Client: Which surface of the target, a PxKF domain-containing protein, does this 86-residue minibinder cover?

Target: MGPVLSGNNIDTSTVDSKSFTVNAKDLVGNTASDTVTYNVIYNFNGFFRPIDNLDSNNKLILNAVKAGSAIPAKLSLNGNQGLGIITPGFPKSSPISCDSNAVVDPVDETVIAGSSSLSYDATLDQYIYVWKTDKTWSNTCRQLNVKLIDGTIHVANFKFIK

Starting binder: EELEEEEILYDENGKPFNEHDLYNKLYEIVGDDEIAEQLFVQLIIASERLEKELIARGVSPREARKLYIMAINGYIKYLEYIRRRR

The two are predicted to dock like this:
């Protein structure tokens, strides 16, 4: 007869990196413990129009937008998860090459306003973040980074036109 | 193609319709960042709800999308008219 196994209930009530401990005890009373880590993440869907994500080759599309416009970044997490879904310090954008879409500088732009720019609509099951862009970004390319509190990062690429 | 936004629709002036142009138009009309942002979000939500309802009633996705654009543009024209009368 093998070791006796026991463990805690698996916690899926909140998003985060979590652990589950399995305990074992053999017939003579020796004990062993092993901890398994796992991640609880949101069921993310998006970004929705007007943002285009991937082309037919699964490459990020450069969304052409007027510098200084406000872009609605829309997403769904399969239900209302509250407004505290975005990691502090995000959303933010970084310069990328317009030719290769590679990040060019590790630029920490001023964080686009906190959760006050985020709203949720229950009828559409949709979050909307209003991303206000800068007129001085004309003729440059940037990547928007939205990091959720589950640790996942969702990105979209933009080319800013005059 | 997985992208639902393959067709570009145009406004009454022959310009492509883009949701990201709306905020600055609203801000120009109302002159307040907080009010413009609230109107921007609510106008998009209301028009998307209309689009969804039309599809549920059997309107084609393409036609429902045109009515979505018309609702947004109609509201902007109304606000511009009111501004001229102030």
């Amino acid at each position: 007869m093998g070791p006796v196994l026991s463990g805690n209930n698996i916690d899926t009530s909140t998003v985060d990196s979590k652990s589950f401990t399995v305990n074992a005890k053999d017939l003579v009373g020796n004990t062993a413990s092993d901890t398994v880590t796992y991640n609880v993440i949101y069921n993310f869907n998006g970004f929705f129009r007007p943002i285009d994500n991937l082309d037919s080759n699964n490459k990020l599309i450069l969304n052409a937008v007027k510098a200084g416009s406000a872009i609605p970044a829309k997403l769904s997490l399969n239900g209302n998860q509250g407004l505290g879904i975005i990691t502090p310090g995000f959303p933010k954008s970084s310069p990328i090459s317009c030719d290769s879409n590679a990040v060019v500088d590790p630029v920490d732009e001023t964080v686009i306003a906190g959760s006050s720019s985020l709203s949720y609509d229950a009828t559409l099951d949709q979050y909307i973040y209003v991303w206000k862009t800068d007129k001085t970004w004309s003729n440059t390319c940037r990547q928007l980074n939205v990091k959720l509190i589950d640790g996942t990062i969702h990105v979209a690429n933009f080319k800013f036109i005059k | 193609e997985e992208l639902e936004e393959e067709e570009i629709l145009y406004d009454e002036n022959g310009k492509p319709f883009n949701e990201h142009d709306l905020y600055n138009k609203l801000y120009e009309i109302v002159g307040d960042d907080e009010i413009a942002e609230q109107l921007f979000v609510q106008l998009i939500i209301a028009s998307e709800r209309l689009e969804k309802e039309l599809i549920a009633r059997g309107v084609s996705p393409r036609e429902a999308r045109k009515l979505y654009i018309m609702a947004i543009n109609g509201y902007i024209k109304y606000l511009e008219y009111i501004r001229r009368r102030r």

Consultant: It covers several strands and their adjoining loops. The target offers nonpolar side chains at Pro50, Pro72, Leu124, Ile128 and Val130, and charges at Arg49, Lys74, Asp121 and Lys132. Every structure and binding outcome here is computed, with nothing measured.

Client: With the best binder so far always serving as the parent, what does Tyr23Ala do?

Consultant: Predicted affinity falls sharply. In the binder's first helix, Tyr23 rests against target Ala70 and Lys132, whereas alanine makes no lasting contact and is probably too short. Binder Glu19 also loses its salt bridge to target Lys74, and binder Ile44 leaves target Pro72.

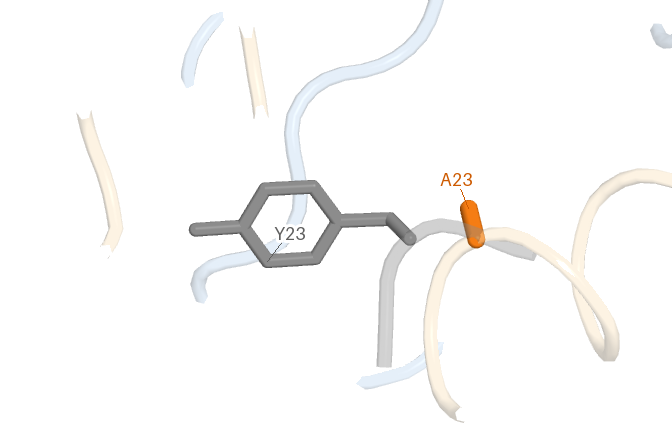
Tyr23Ala, with the old binder overlaid on the new pose, shows the old side chain in gray and the new in orange, while target residues, blue in close-ups, are too distant to draw. In every panel, a dashed line is a polar contact in that particular model; the text counts only contacts that most of the models share.

Client: And Glu37Phe, in the second helix?

Consultant: This candidate is expected to be a much weaker binder. Glu37 touches target Val130 and pairs with Lys132, a charge that phenylalanine cannot balance. The candidate has no reliable predicted placement, so blaming the lost charge or the added bulk is only inference.

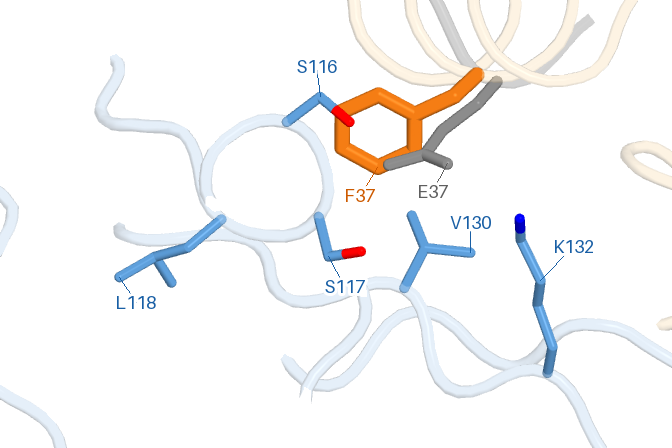
Glu37Phe is shown with target Ser117, Val130 and Lys132.

Client: What about Glu48Lys?

Consultant: Predicted affinity drops steeply. Further along that helix, Glu48 forms salt bridges with target Arg49 and Lys74, hydrogen-bonds to Gln126 and touches Leu124. Lysine would plausibly repel those positive neighbors, though the new arrangement is too uncertain to read.

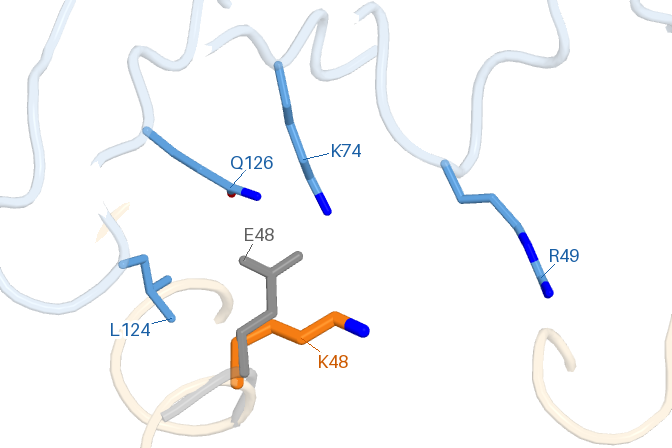
Glu48Lys appears beside target Arg49, Lys74, Leu124 and Gln126.

Client: How does Glu48Phe compare?

Consultant: It too is expected to bind far more weakly than the parent. The ring lies against target Arg49, Lys74 and Leu124, but the salt bridges and hydrogen bond vanish, as does binder Glu19's bridge to Lys74. Nonpolar contact apparently cannot replace those polar interactions.

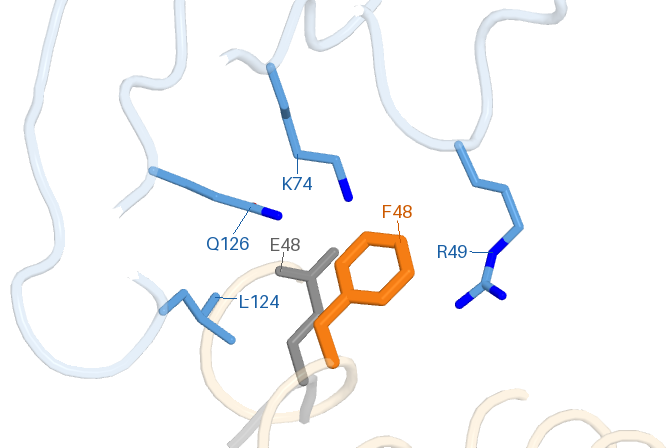
Glu48Phe is drawn with target Arg49, Lys74, Leu124 and Gln126.

Client: What happens with Asp33Gln + Glu37Ile + Glu48Leu + Tyr68Asp?

Consultant: There is a large fall in predicted affinity. The swaps remove the acids that pair with target Lys132, Arg49 and Lys74, along with the third-helix tyrosine touching Arg49. Lost charge pairing is a reasonable suspect, but the complex cannot be modelled with confidence, and no single swap can be blamed.

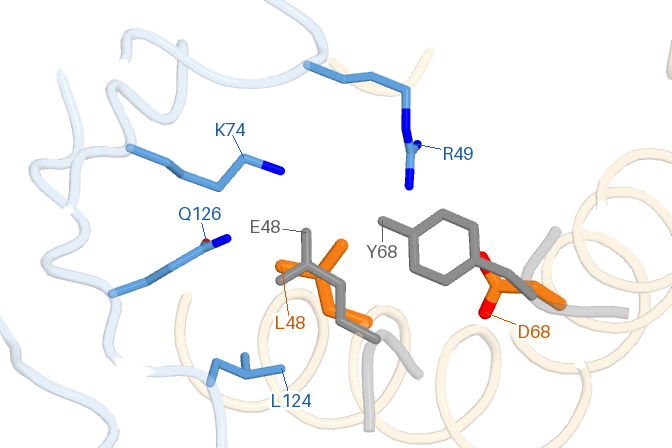
Glu48Leu + Tyr68Asp are shown with target Arg49, Lys74, Leu124 and Gln126.

Client: And Glu1Leu + His20Val + Ile45Lys + Glu48Trp?

Consultant: A weaker binder is expected. Position 1 has no steady target contact either way. Val20 keeps histidine's contacts around target Pro50, Val65 and Ile71 and adds Ser69, while Lys45 gains hydrogen bonds to target Ser119 and the Tyr120 backbone. Trp48 meets target Phe48, Lys74 and Gln126 but gives up glutamate's salt bridges. That loss may outweigh the gains, although the swaps cannot be separated.

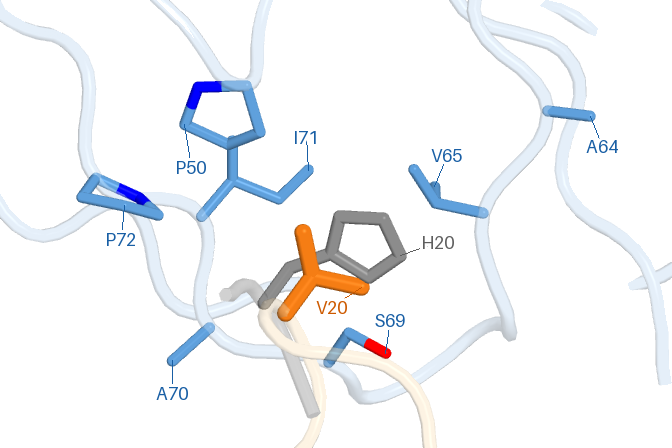
His20Val is shown among target Pro50, Val65, Ser69, Ala70 and Ile71.

Client: What does Ile44Gln do?

Consultant: Predicted affinity falls. Ile44, in the second helix, sits against target Pro72. Glutamine keeps that contact and adds a hydrogen bond to Lys74, while binder Tyr68 leaves target Arg49. The contacts don't clearly explain the decline; perhaps shielding a polar amide from water costs more than its bond returns.

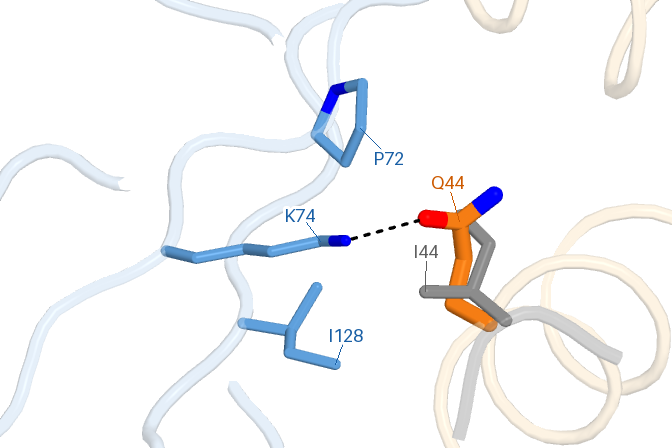
Ile44Gln appears with target Pro72, Lys74 and Ile128.

Client: What about Arg49Gln on the binder?

Consultant: Predicted affinity rises, and this candidate becomes the parent. The second-helix arginine forms a salt bridge with target Asp121; glutamine hydrogen-bonds there instead and still touches Thr123 and Leu124. Binder Tyr68 again loses its contact. The gain isn't obvious from these changes, though less positive charge might suit a surface carrying several basic residues.

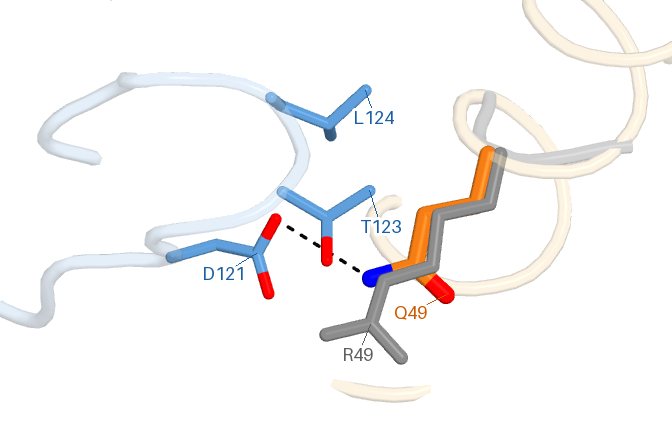
Binder Arg49Gln is drawn with target Asp121, Thr123 and Leu124.

Client: How does Ile45Phe fare?

Consultant: It is expected to be a stronger binder, so it is carried forward alongside Gln49. Isoleucine touches target Asp121 and Ile128, whereas the ring also spreads over Ser119, Tyr120, Leu124 and Gln126. Neighboring binder Ile44 now reaches Ile128 too. A broad, flat side chain seems to cover this patch more fully.

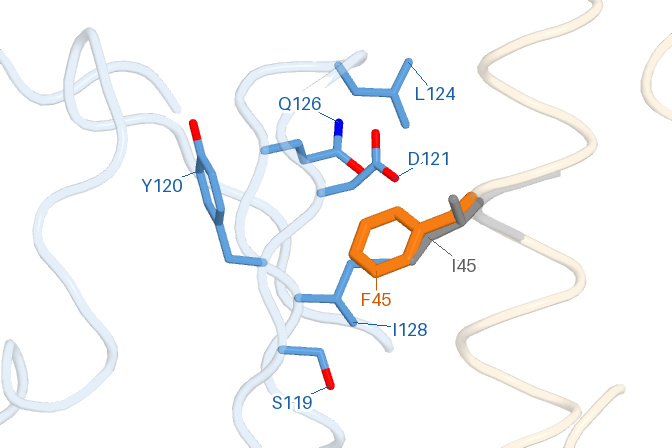
Ile45Phe is shown with target Ser119, Tyr120, Asp121, Leu124, Gln126 and Ile128.

Client: And Lys52Arg?

Consultant: Predicted affinity is about level, so the parent stays. At this second-helix position, both residues hydrogen-bond to the backbone of target Thr123. Arginine adds contact with Leu124 to no evident benefit, suggesting that either long, positive side chain serves.

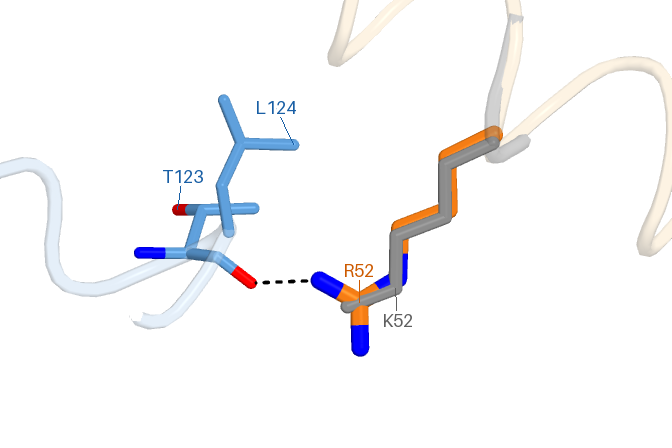
Lys52Arg appears beside target Thr123 and Leu124.

Client: What comes of Phe40Leu?

Consultant: Expected binding hardly changes, and the parent keeps phenylalanine. From the second helix, Phe40 touches target Pro72 and Val130, while leucine retains only Val130. The ring's extra reach appears dispensable when a nonpolar side chain remains.

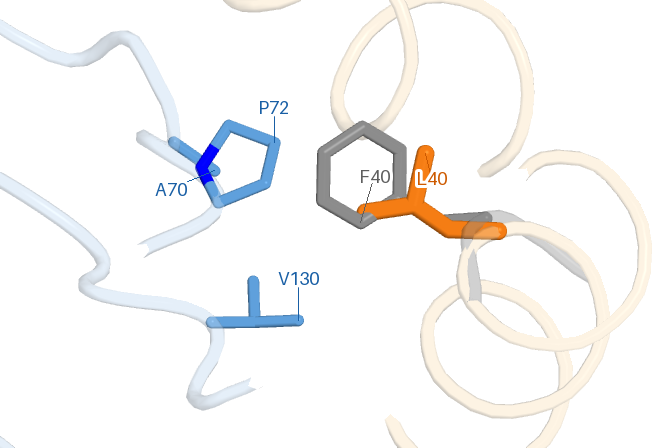
Phe40Leu is drawn with target Ala70, Pro72 and Val130.

Client: What about His20Tyr + Tyr23His + Ile44Leu + Lys52Arg?

Consultant: Predicted affinity rises, and all these swaps enter the parent. Tyr20 keeps histidine's contacts with target Pro50, Val65 and Ile71, reaches Pro72 and hydrogen-bonds to the Pro50 backbone. His23 still meets target Ala70 and Lys132, and Leu44 still meets Pro72 and Ile128. Arg52 touches target Leu124 and bonds to its backbone instead of Thr123's. Binder Glu48, however, loses its bridge to target Lys74. Tyr20 is a plausible contributor, but only Lys52Arg has a result by itself, and that is neutral.

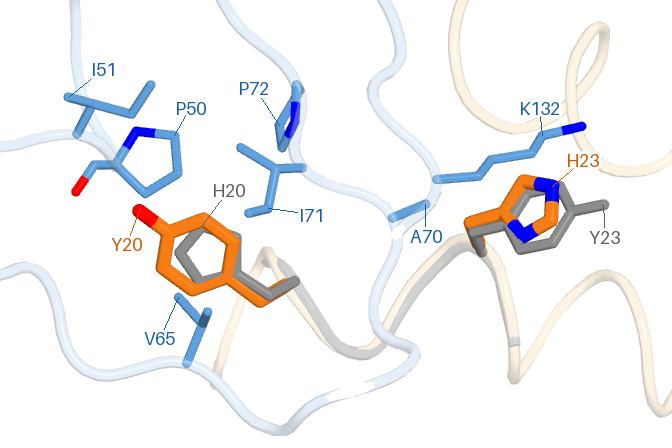
His20Tyr + Tyr23His are shown with target Pro50, Val65, Ala70, Ile71, Pro72 and Lys132.

Client: And Glu19Gln, in the first helix?

Consultant: That makes for a far weaker predicted binder. Glutamine still touches target Pro50 but loses glutamate's salt bridge to Lys74, and new hydrogen bonds from binder Tyr20 and Asp21 don't make up for it. The side chains are similar in size, which points to charge, perhaps especially now that Glu48 no longer pairs with Lys74.

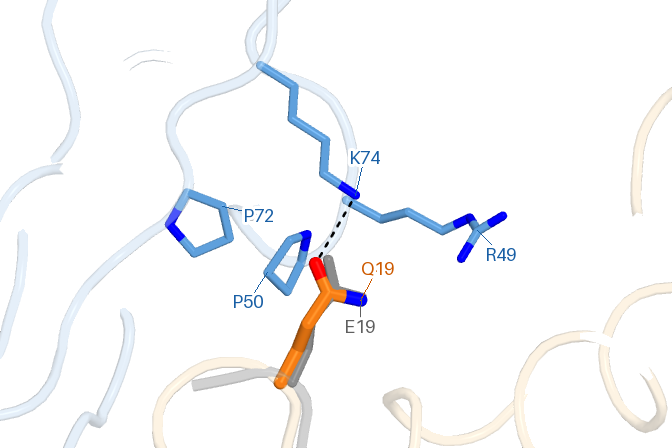
Glu19Gln appears with target Arg49, Pro50, Pro72 and Lys74.

Client: What does Arg65Pro do?

Consultant: Predicted affinity goes down. Arg65, in the third helix, lies against target Arg49 despite their like charges. Proline removes both the possible repulsion and the contact, although binder Tyr68 returns to Arg49. Lacking a backbone amide hydrogen, proline may also disturb the helix, so this needn't mean arginine is ideal.

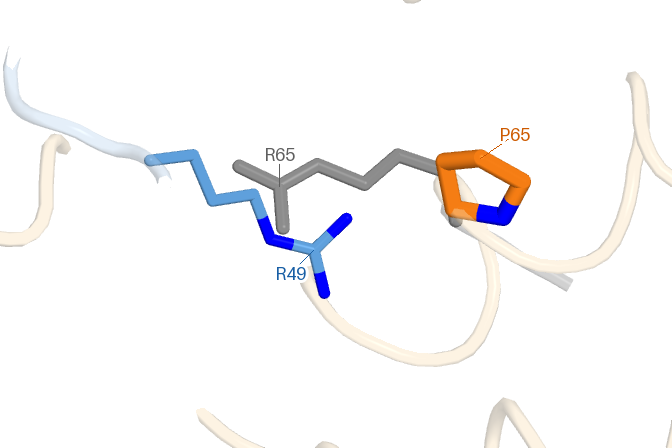
Arg65Pro is shown beside target Arg49.

Client: How about Glu51Asp?

Consultant: This candidate is expected to be a weaker binder. Both acids form a salt bridge from the second helix to target Arg49, but with aspartate, binder Gln49 loses contact with target Thr123. The shorter side chain may strain the pairing or support the helix less well.

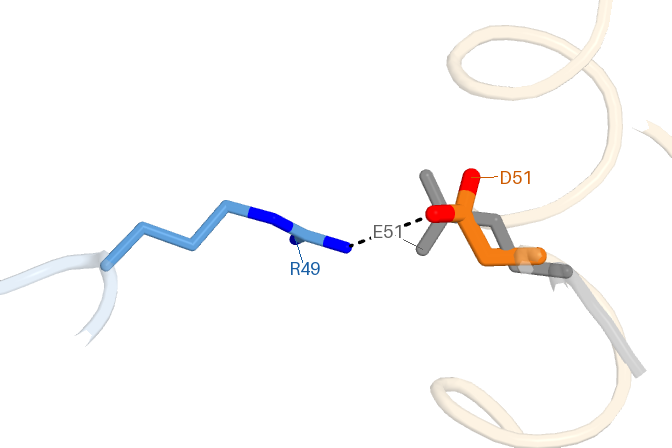
Glu51Asp is drawn beside target Arg49.

Client: Which design comes out best overall?

Consultant: The one carrying His20Tyr + Tyr23His + Ile44Leu + Ile45Phe + Arg49Gln + Lys52Arg. Its modelled interface is confident, and its predicted affinity is far above that of the starting binder.

Final binder: EELEEEEILYDENGKPFNEYDLHNKLYEIVGDDEIAEQLFVQLLFASEQLERELIARGVSPREARKLYIMAINGYIKYLEYIRRRR

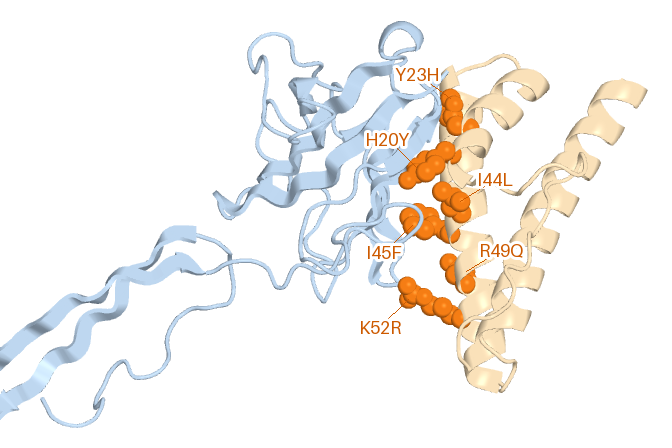
The whole final complex shows the target in pale blue and the binder in pale orange, with side chains that differ from the start as orange spheres.

Client: So what does this target want from a binder?

Consultant: The predictions favor acids facing its positive residues: binder Glu19 for Lys74, Glu37 for Lys132, and Glu51, rather than aspartate, for Arg49. Glutamate is also preferred at binder position 48, although its salt bridges are absent from the final model.

Elsewhere on the binder, they favor phenylalanine at 45, beside target Leu124 and Ile128, glutamine over arginine at 49, and a nonpolar residue at 44, against target Pro72. A ring suits position 23, while Tyr20 has support only in combination. Position 40 accepts phenylalanine or leucine, and 52 accepts lysine or arginine.

They argue against neutralizing or reversing those acids, shrinking position 23 to alanine, making 44 polar, or putting proline into the helix at 65.